The starting design is a 64-residue minibinder with four helices, and it sits against a methylated-DNA-[protein]-cysteine S-methyltransferase DNA binding domain-containing protein. Every structure and every shift in binding described here is computed, and none has been checked by experiment.

Target sequence: MKKSGPPGTYEIIWETVRLIPRGRVASYGQVAVEAGLPGQARLVGYALHALPPSSGVPWHRVINSQGKISLPPGSPAYSRQRLLLQREGIVLEDGKIDMKRYGWLRKMHIR

Starting binder: SIEERIEEFERMLEEMSEEEVLEELARRAKEKYGDNPEIMEWVEDLIKNDDLDETLFILFFFLQ

Modelled complex:
Amino acid sequence: MKKSGPPGTYEIIWETVRLIPRGRVASYGQVAVEAGLPGQARLVGYALHALPPSSGVPWHRVINSQGKISLPPGSPAYSRQRLLLQREGIVLEDGKIDMKRYGWLRKMHIR
Amino acid sequence: SIEERIEEFERMLEEMSEEEVLEELARRAKEKYGDNPEIMEWVEDLIKNDDLDETLFILFFFLQ
Repeated sequence: MKKSGPPGTYEIIWETVRLIPRGRVASYGQVAVEAGLPGQARLVGYALHALPPSSGVPWHRVINSQGKISLPPGSPAYSRQRLLLQREGIVLEDGKIDMKRYGWLRKMHIR
Repeated sequence: SIEERIEEFERMLEEMSEEEVLEELARRAKEKYGDNPEIMEWVEDLIKNDDLDETLFILFFFLQ
């Protein structure tokens, strides 16, 4: 890891994102909580920007706290993330994801 | 480089309050994209977000 953030922290975040099930999404803040880094949504953002291009980490499942894609509409990256989410059966209505239906919080019930 | 961008953002947060950083990033967005109503609407939606730390990160990294 050659990023300026704490060593190993990016890998912890990446592994946490891998835990988001297909067809579910999580906010940056929720990923931070699940990674053991509450209040560190910013660090989640850094880790996702540091992802290798072919990592296999499902970065498309991470969205903002409003239930929206965190990229400008009309950008190619926005379109790609939207397509990947749609491929998994996640419906966006007026750019917003119903977090009650698609949010990752359901995994916390298992514990 | 992403490291230089992170260092710049961290310096802003050290030197300014979060509200001051929000005002500065909103100013930069208007300066660069003020003639693009789709982007400015997206920016305004972000500013309404209750998670200020998230909003600041998104405004800094996704509008540059």

The binder's first helix lays I6 and F9 against target Y46, while its E10 forms a salt bridge with target R42 and a hydrogen bond with Y46. Helix 3 rests W42 on the target's L71–P73 loop and pairs D45 with target K68. From helix 4, E54 hydrogen-bonds to target S65, and F57 and F61 cover the target helix around G45, Y46 and H49.

Each candidate is made from the best design so far, the incumbent, and compared with it. All changes are to the binder.

How does E38A change binding to the target?

Prediction: It leaves binding about as it is. The glutamate in helix 3 leans on target P73, and alanine gives up that contact, while binder F57 picks up target A41. The touch on P73 seems to contribute little. The starting design stays.

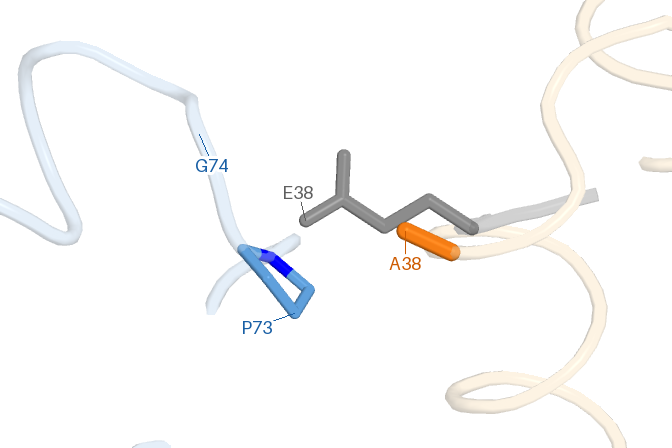
E38A beside target P73 and G74, with the old side chain in gray, the new one in orange and target residues in blue. Dashes in these pictures mark polar contacts in a single prediction; only those that persist from model to model count as bonds in the text.

Do E3T and E54S make this a weaker binder?

Prediction: Yes, weaker. Binder E3 has no steady target contact, but E54 lies against target Y28, N64 and S65 and hydrogen-bonds to both the backbone and side chain of S65. Serine may be too short to do the same, though the candidate cannot be placed reliably and the changes are not separated.

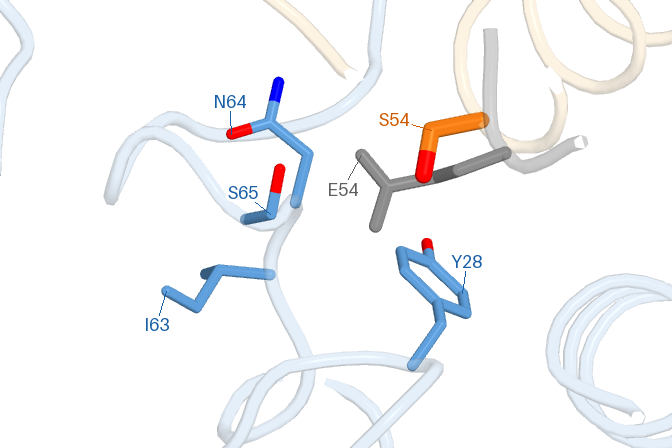
E54S near target Y28, N64 and S65.

Is E3Q likely to hurt the interaction?

Prediction: No, it probably stays about the same. Neither glutamate nor its neutral counterpart holds onto the target from this spot in helix 1. Binder W42 loses its hydrogen bond to the backbone of target L71, at no evident cost. The change is not kept.

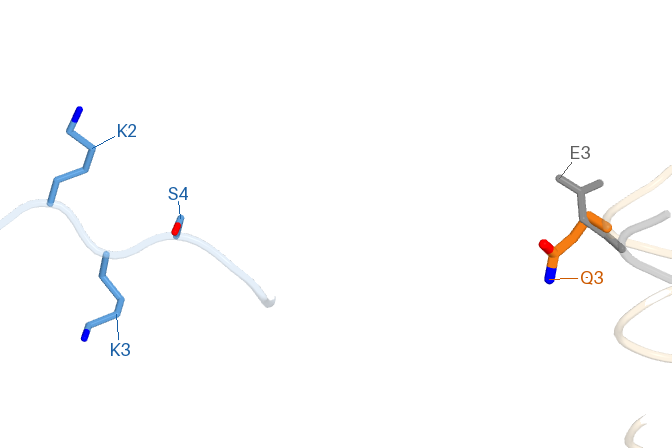
E3Q with target K2, K3 and S4.

Could F9E cost the binder some of its grip?

Prediction: Yes, the grip loosens a great deal. Binder F9 nestles against target R42 and Y46, and with glutamate there no dependable bound structure emerges. An acid near arginine might look attractive, but this spot appears to need a nonpolar surface.

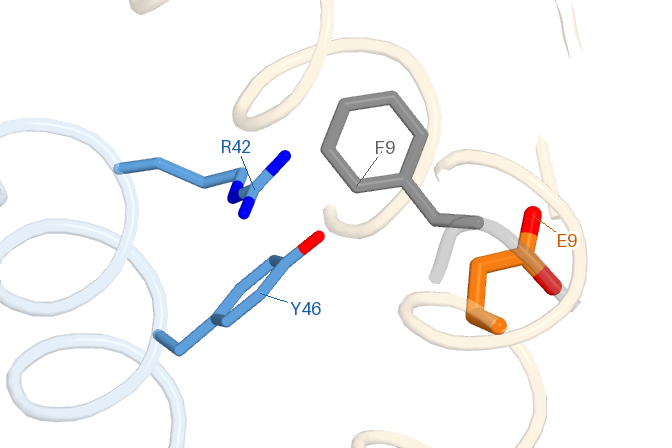
F9E beside target R42 and Y46.

What do E10D and E54R do to binding?

Prediction: They erode it severely. Aspartate shortens the side chain that reaches target R42 and Y46, while arginine puts a bulky positive group where E54 accepts hydrogen bonds from target S65. Either could be responsible, and the candidate's position is too uncertain to show which contacts survive.

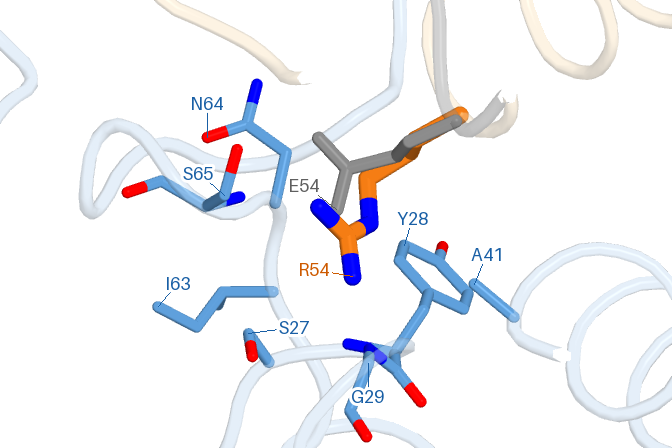
E54R, overlaid on the earlier design's pose, near target Y28, N64 and S65.

Is the binder weaker with E38K and I58M?

Prediction: Yes, it is weaker. Lysine lets go of target P73, while methionine in helix 4 keeps target S70 and reaches Y28 too. Binder W42 gains a hydrogen bond to the backbone of target S70, but binder E54 no longer lies snugly against target S65. Perhaps methionine crowds that area, since the new contacts bring no net benefit.

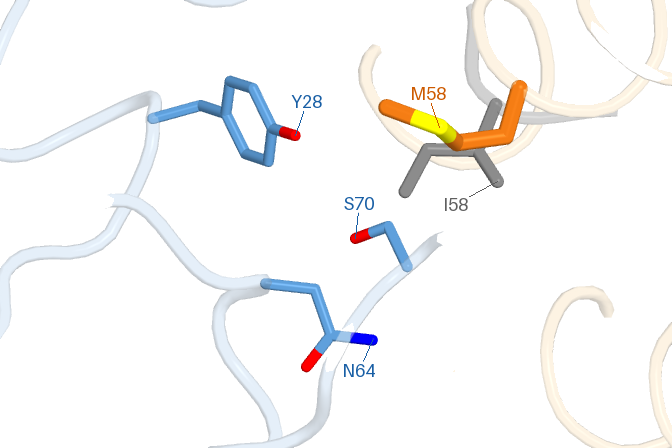
I58M among target Y28, N64 and S70.

Would you expect K48R and D51H to hurt the interaction?

Prediction: No, it probably stays much the same. Position 48 in helix 3 has no lasting target contact either way. The loop histidine settles against target S65, which aspartate only grazes, while binder D53 loses its salt bridge with target R42. Gain and loss may cancel, and the incumbent stays.

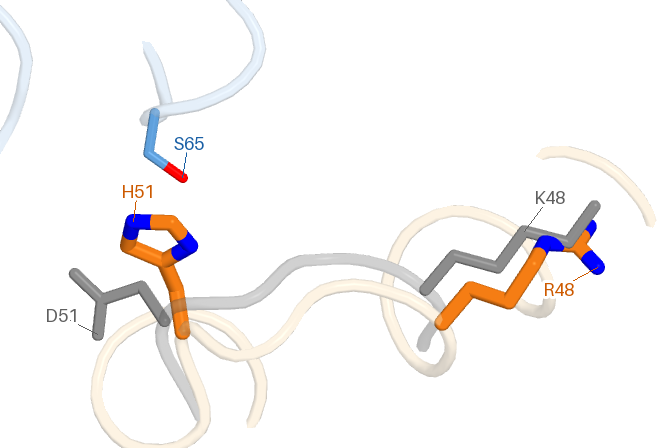
D51H and K48R, shown with target S65.

Could E10Y and E38V loosen the binder's hold?

Prediction: Yes, the hold loosens. Tyrosine cannot replace the salt bridge from binder E10 to target R42, and the candidate has no trustworthy placement. Since position 38 tolerates alanine, suspicion falls on E10Y, although valine is a poor helix former and may share the blame.

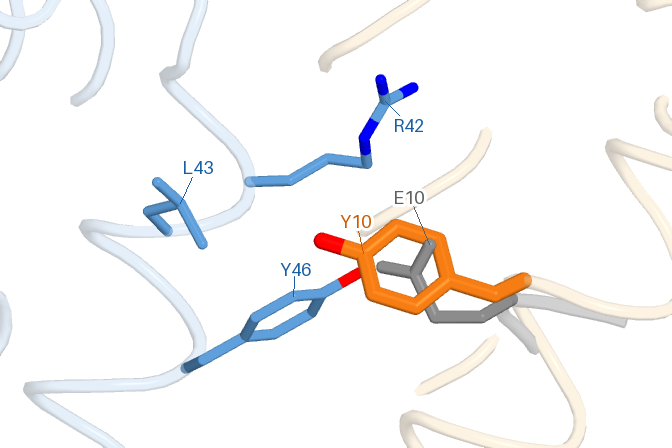
E10Y near target R42, L43 and Y46.

How does D50N affect binding?

Prediction: It boosts binding. Aspartate in the loop between helices 3 and 4 makes no steady contact, whereas asparagine hydrogen-bonds to target S65 and rests against Q66. The side chains are nearly the same size, but the amide is neutral and can donate a hydrogen bond, which plausibly suits this polar target loop. D50N is carried forward in the new incumbent.

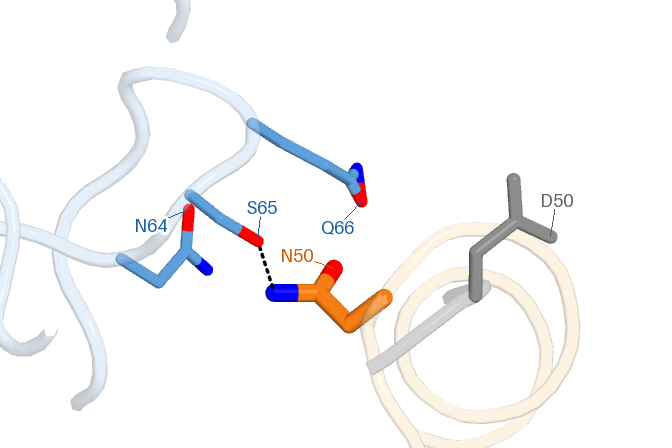
D50N by target N64, S65 and Q66, with the old binder overlaid on the new pose.

Does I2L make this a weaker binder?

Prediction: No, binding is essentially unchanged. At the start of helix 1, leucine meets target H49 and A50 just as isoleucine does. Binder F62 adds contacts with target Y28 and H49 without a clear payoff, so isoleucine stays.

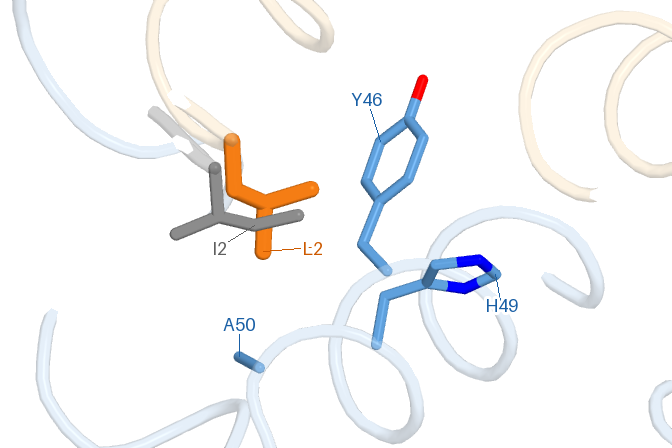
I2L next to target Y46, H49 and A50.

Is E54L likely to harm the interaction?

Prediction: Yes, it likely does. Leucine still touches target Y28 and N64 but cannot hydrogen-bond to S65. Elsewhere, binder D53 comes to rest on target R42, and binder D45 loses its salt bridge with target K68. Made alone, this change suggests that position 54 needs glutamate's polar tip, in keeping with the serine and arginine candidates.

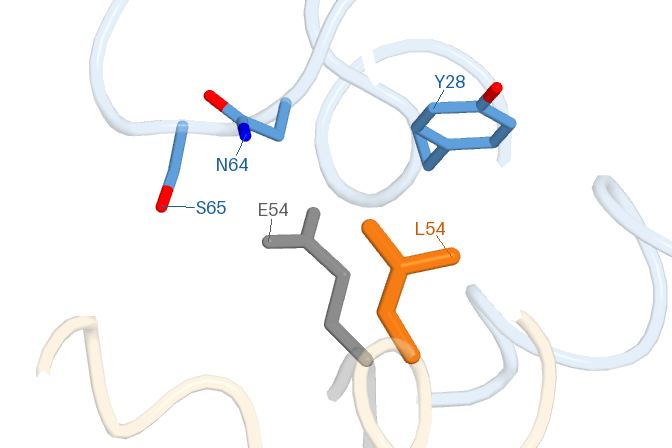
E54L with target Y28, N64 and S65.

Might L46F and L63R cost the binder some grip?

Prediction: Yes, a lot of it. Binder L46 in helix 3 only brushes target N64, and L63 in helix 4 touches target P72. Neither replacement keeps a steady contact, the binder shifts on the target, and its F62 comes away from target L71. The leucines may help hold the binder's helices in place, a job that a larger ring or a charge could upset.

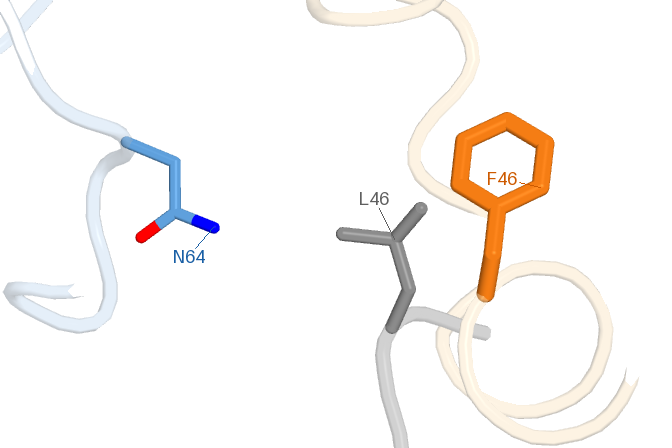
L46F near target N64.

How do I6W and W42L alter binding?

Prediction: They erode it sharply. One puts a bulky ring where isoleucine fits against target Y46, and the other removes the broad ring spanning target S70 through P73. Crowding and lost coverage are both plausible, but the candidate has no reliable bound arrangement and neither change is tested alone.

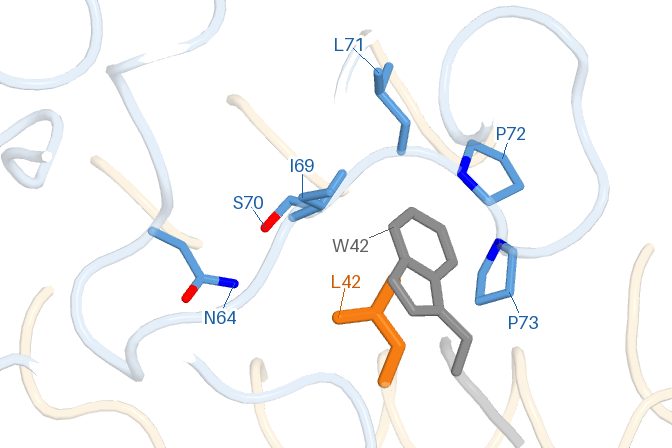
W42L along target S70, L71, P72 and P73.

Do F9L and E38K weaken the binder?

Prediction: No, they strengthen it. Leucine stays against target Y46 but leaves R42, lysine leaves target P73, and binder F62 moves from target L71 to P72. These contacts do not readily explain the gain. Unlike glutamate, leucine keeps position 9 nonpolar, and E38K also appears in a losing candidate, but neither change can be credited alone. Both join D50N in the incumbent.

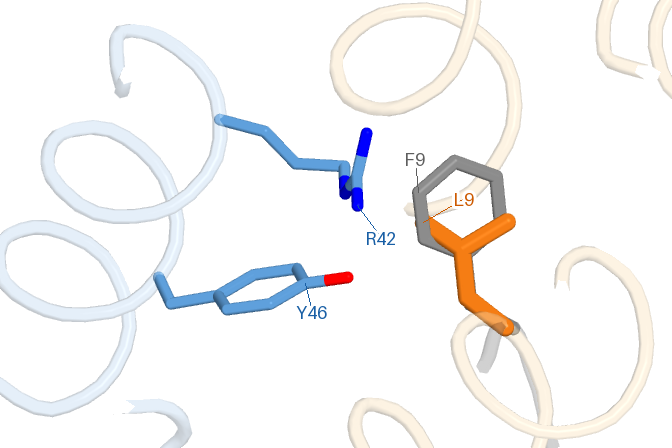
F9L beside target R42 and Y46.

Is I2L likely to hurt the interaction in this new background?

Prediction: No, it probably stays about the same. Leucine again keeps target H49 and A50. New hydrogen bonds link binder D45 to target Q66, and binder N50 and the D51 backbone to target S65, yet they bring no clear advantage. The incumbent stands.

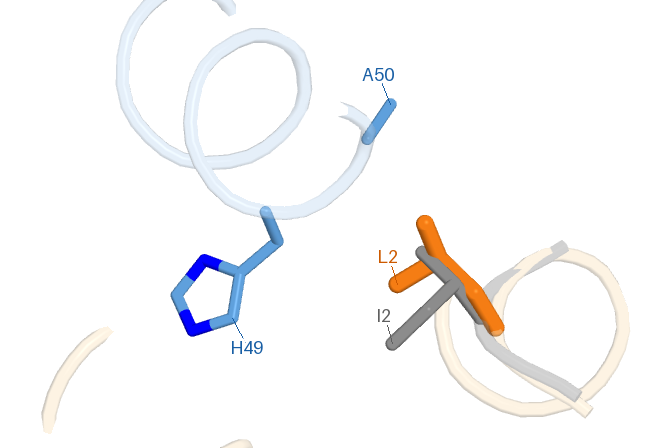
I2L with target H49 and A50.

Could W42M and D45Q loosen the grip?

Prediction: No, the grip stays roughly as before. Methionine touches target S70 and L71, giving up P72, P73 and the hydrogen bond to L71. Glutamine swaps the salt bridge with target K68 for a hydrogen bond, and its backbone bonds to target Q66. Among other adjustments, binder K38 reaches target P73, and binder N49 takes over from N50 in bonding to target S65. These gains may offset the lost ring, but neither change is kept.

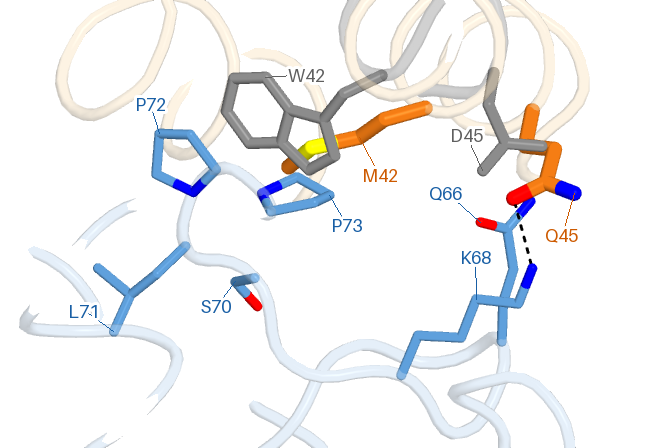
W42M and D45Q near target Q66, K68 and S70 through P73.

What effect do R5Q and F57M have on binding?

Prediction: They boost it. Position 5 in helix 1 has no steady target contact before or after, and methionine in helix 4 meets target Y28, R42 and G45 just as phenylalanine does. The contacts leave the gain unexplained. A flexible chain may fit better, or shedding a positive charge may help near a basic surface. Both changes are kept.

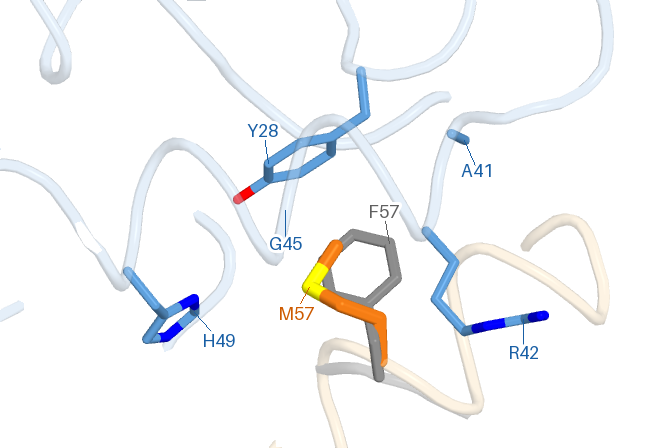
F57M among target Y28, A41, R42, G45 and H49.

That candidate is the best overall. It carries R5Q, F9L, E38K, D50N and F57M, has a confidently modelled interface, and is predicted to bind far better than the starting design.

Final binder: SIEEQIEELERMLEEMSEEEVLEELARRAKEKYGDNPKIMEWVEDLIKNNDLDETLMILFFFLQ

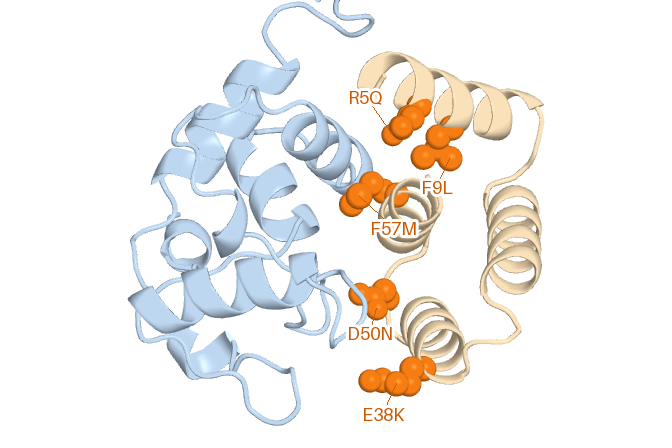
The final complex, with the target in pale blue, the binder in pale orange and side chains that differ from the start as orange spheres.

So what does this target want? Around target G45, Y46 and H49, the predictions favor nonpolar cover from binder I2, I6, L9, M57 and F61, and positions 9 and 57 need not be aromatic. For target R42 they favor acidic partners, supplied in the final model by binder E10, E18 and D53. At target S65 they favor hydrogen bonds from glutamate at binder position 54 and asparagine at 50, both supported by changes made alone. Binder D45 pairs with target K68, while binder W42, I58 and F62 give hydrophobic cover to the target's S70–P73 loop. Methionine at binder position 42 is tolerated alongside D45Q.

The predictions argue against an acid at binder position 9 and against giving up glutamate at 54. More tentatively, because the evidence comes from paired changes, they also disfavor replacing binder E10, putting methionine at 58, combining I6W with W42L, and trading the leucines at 46 and 63 for a ring and a charge.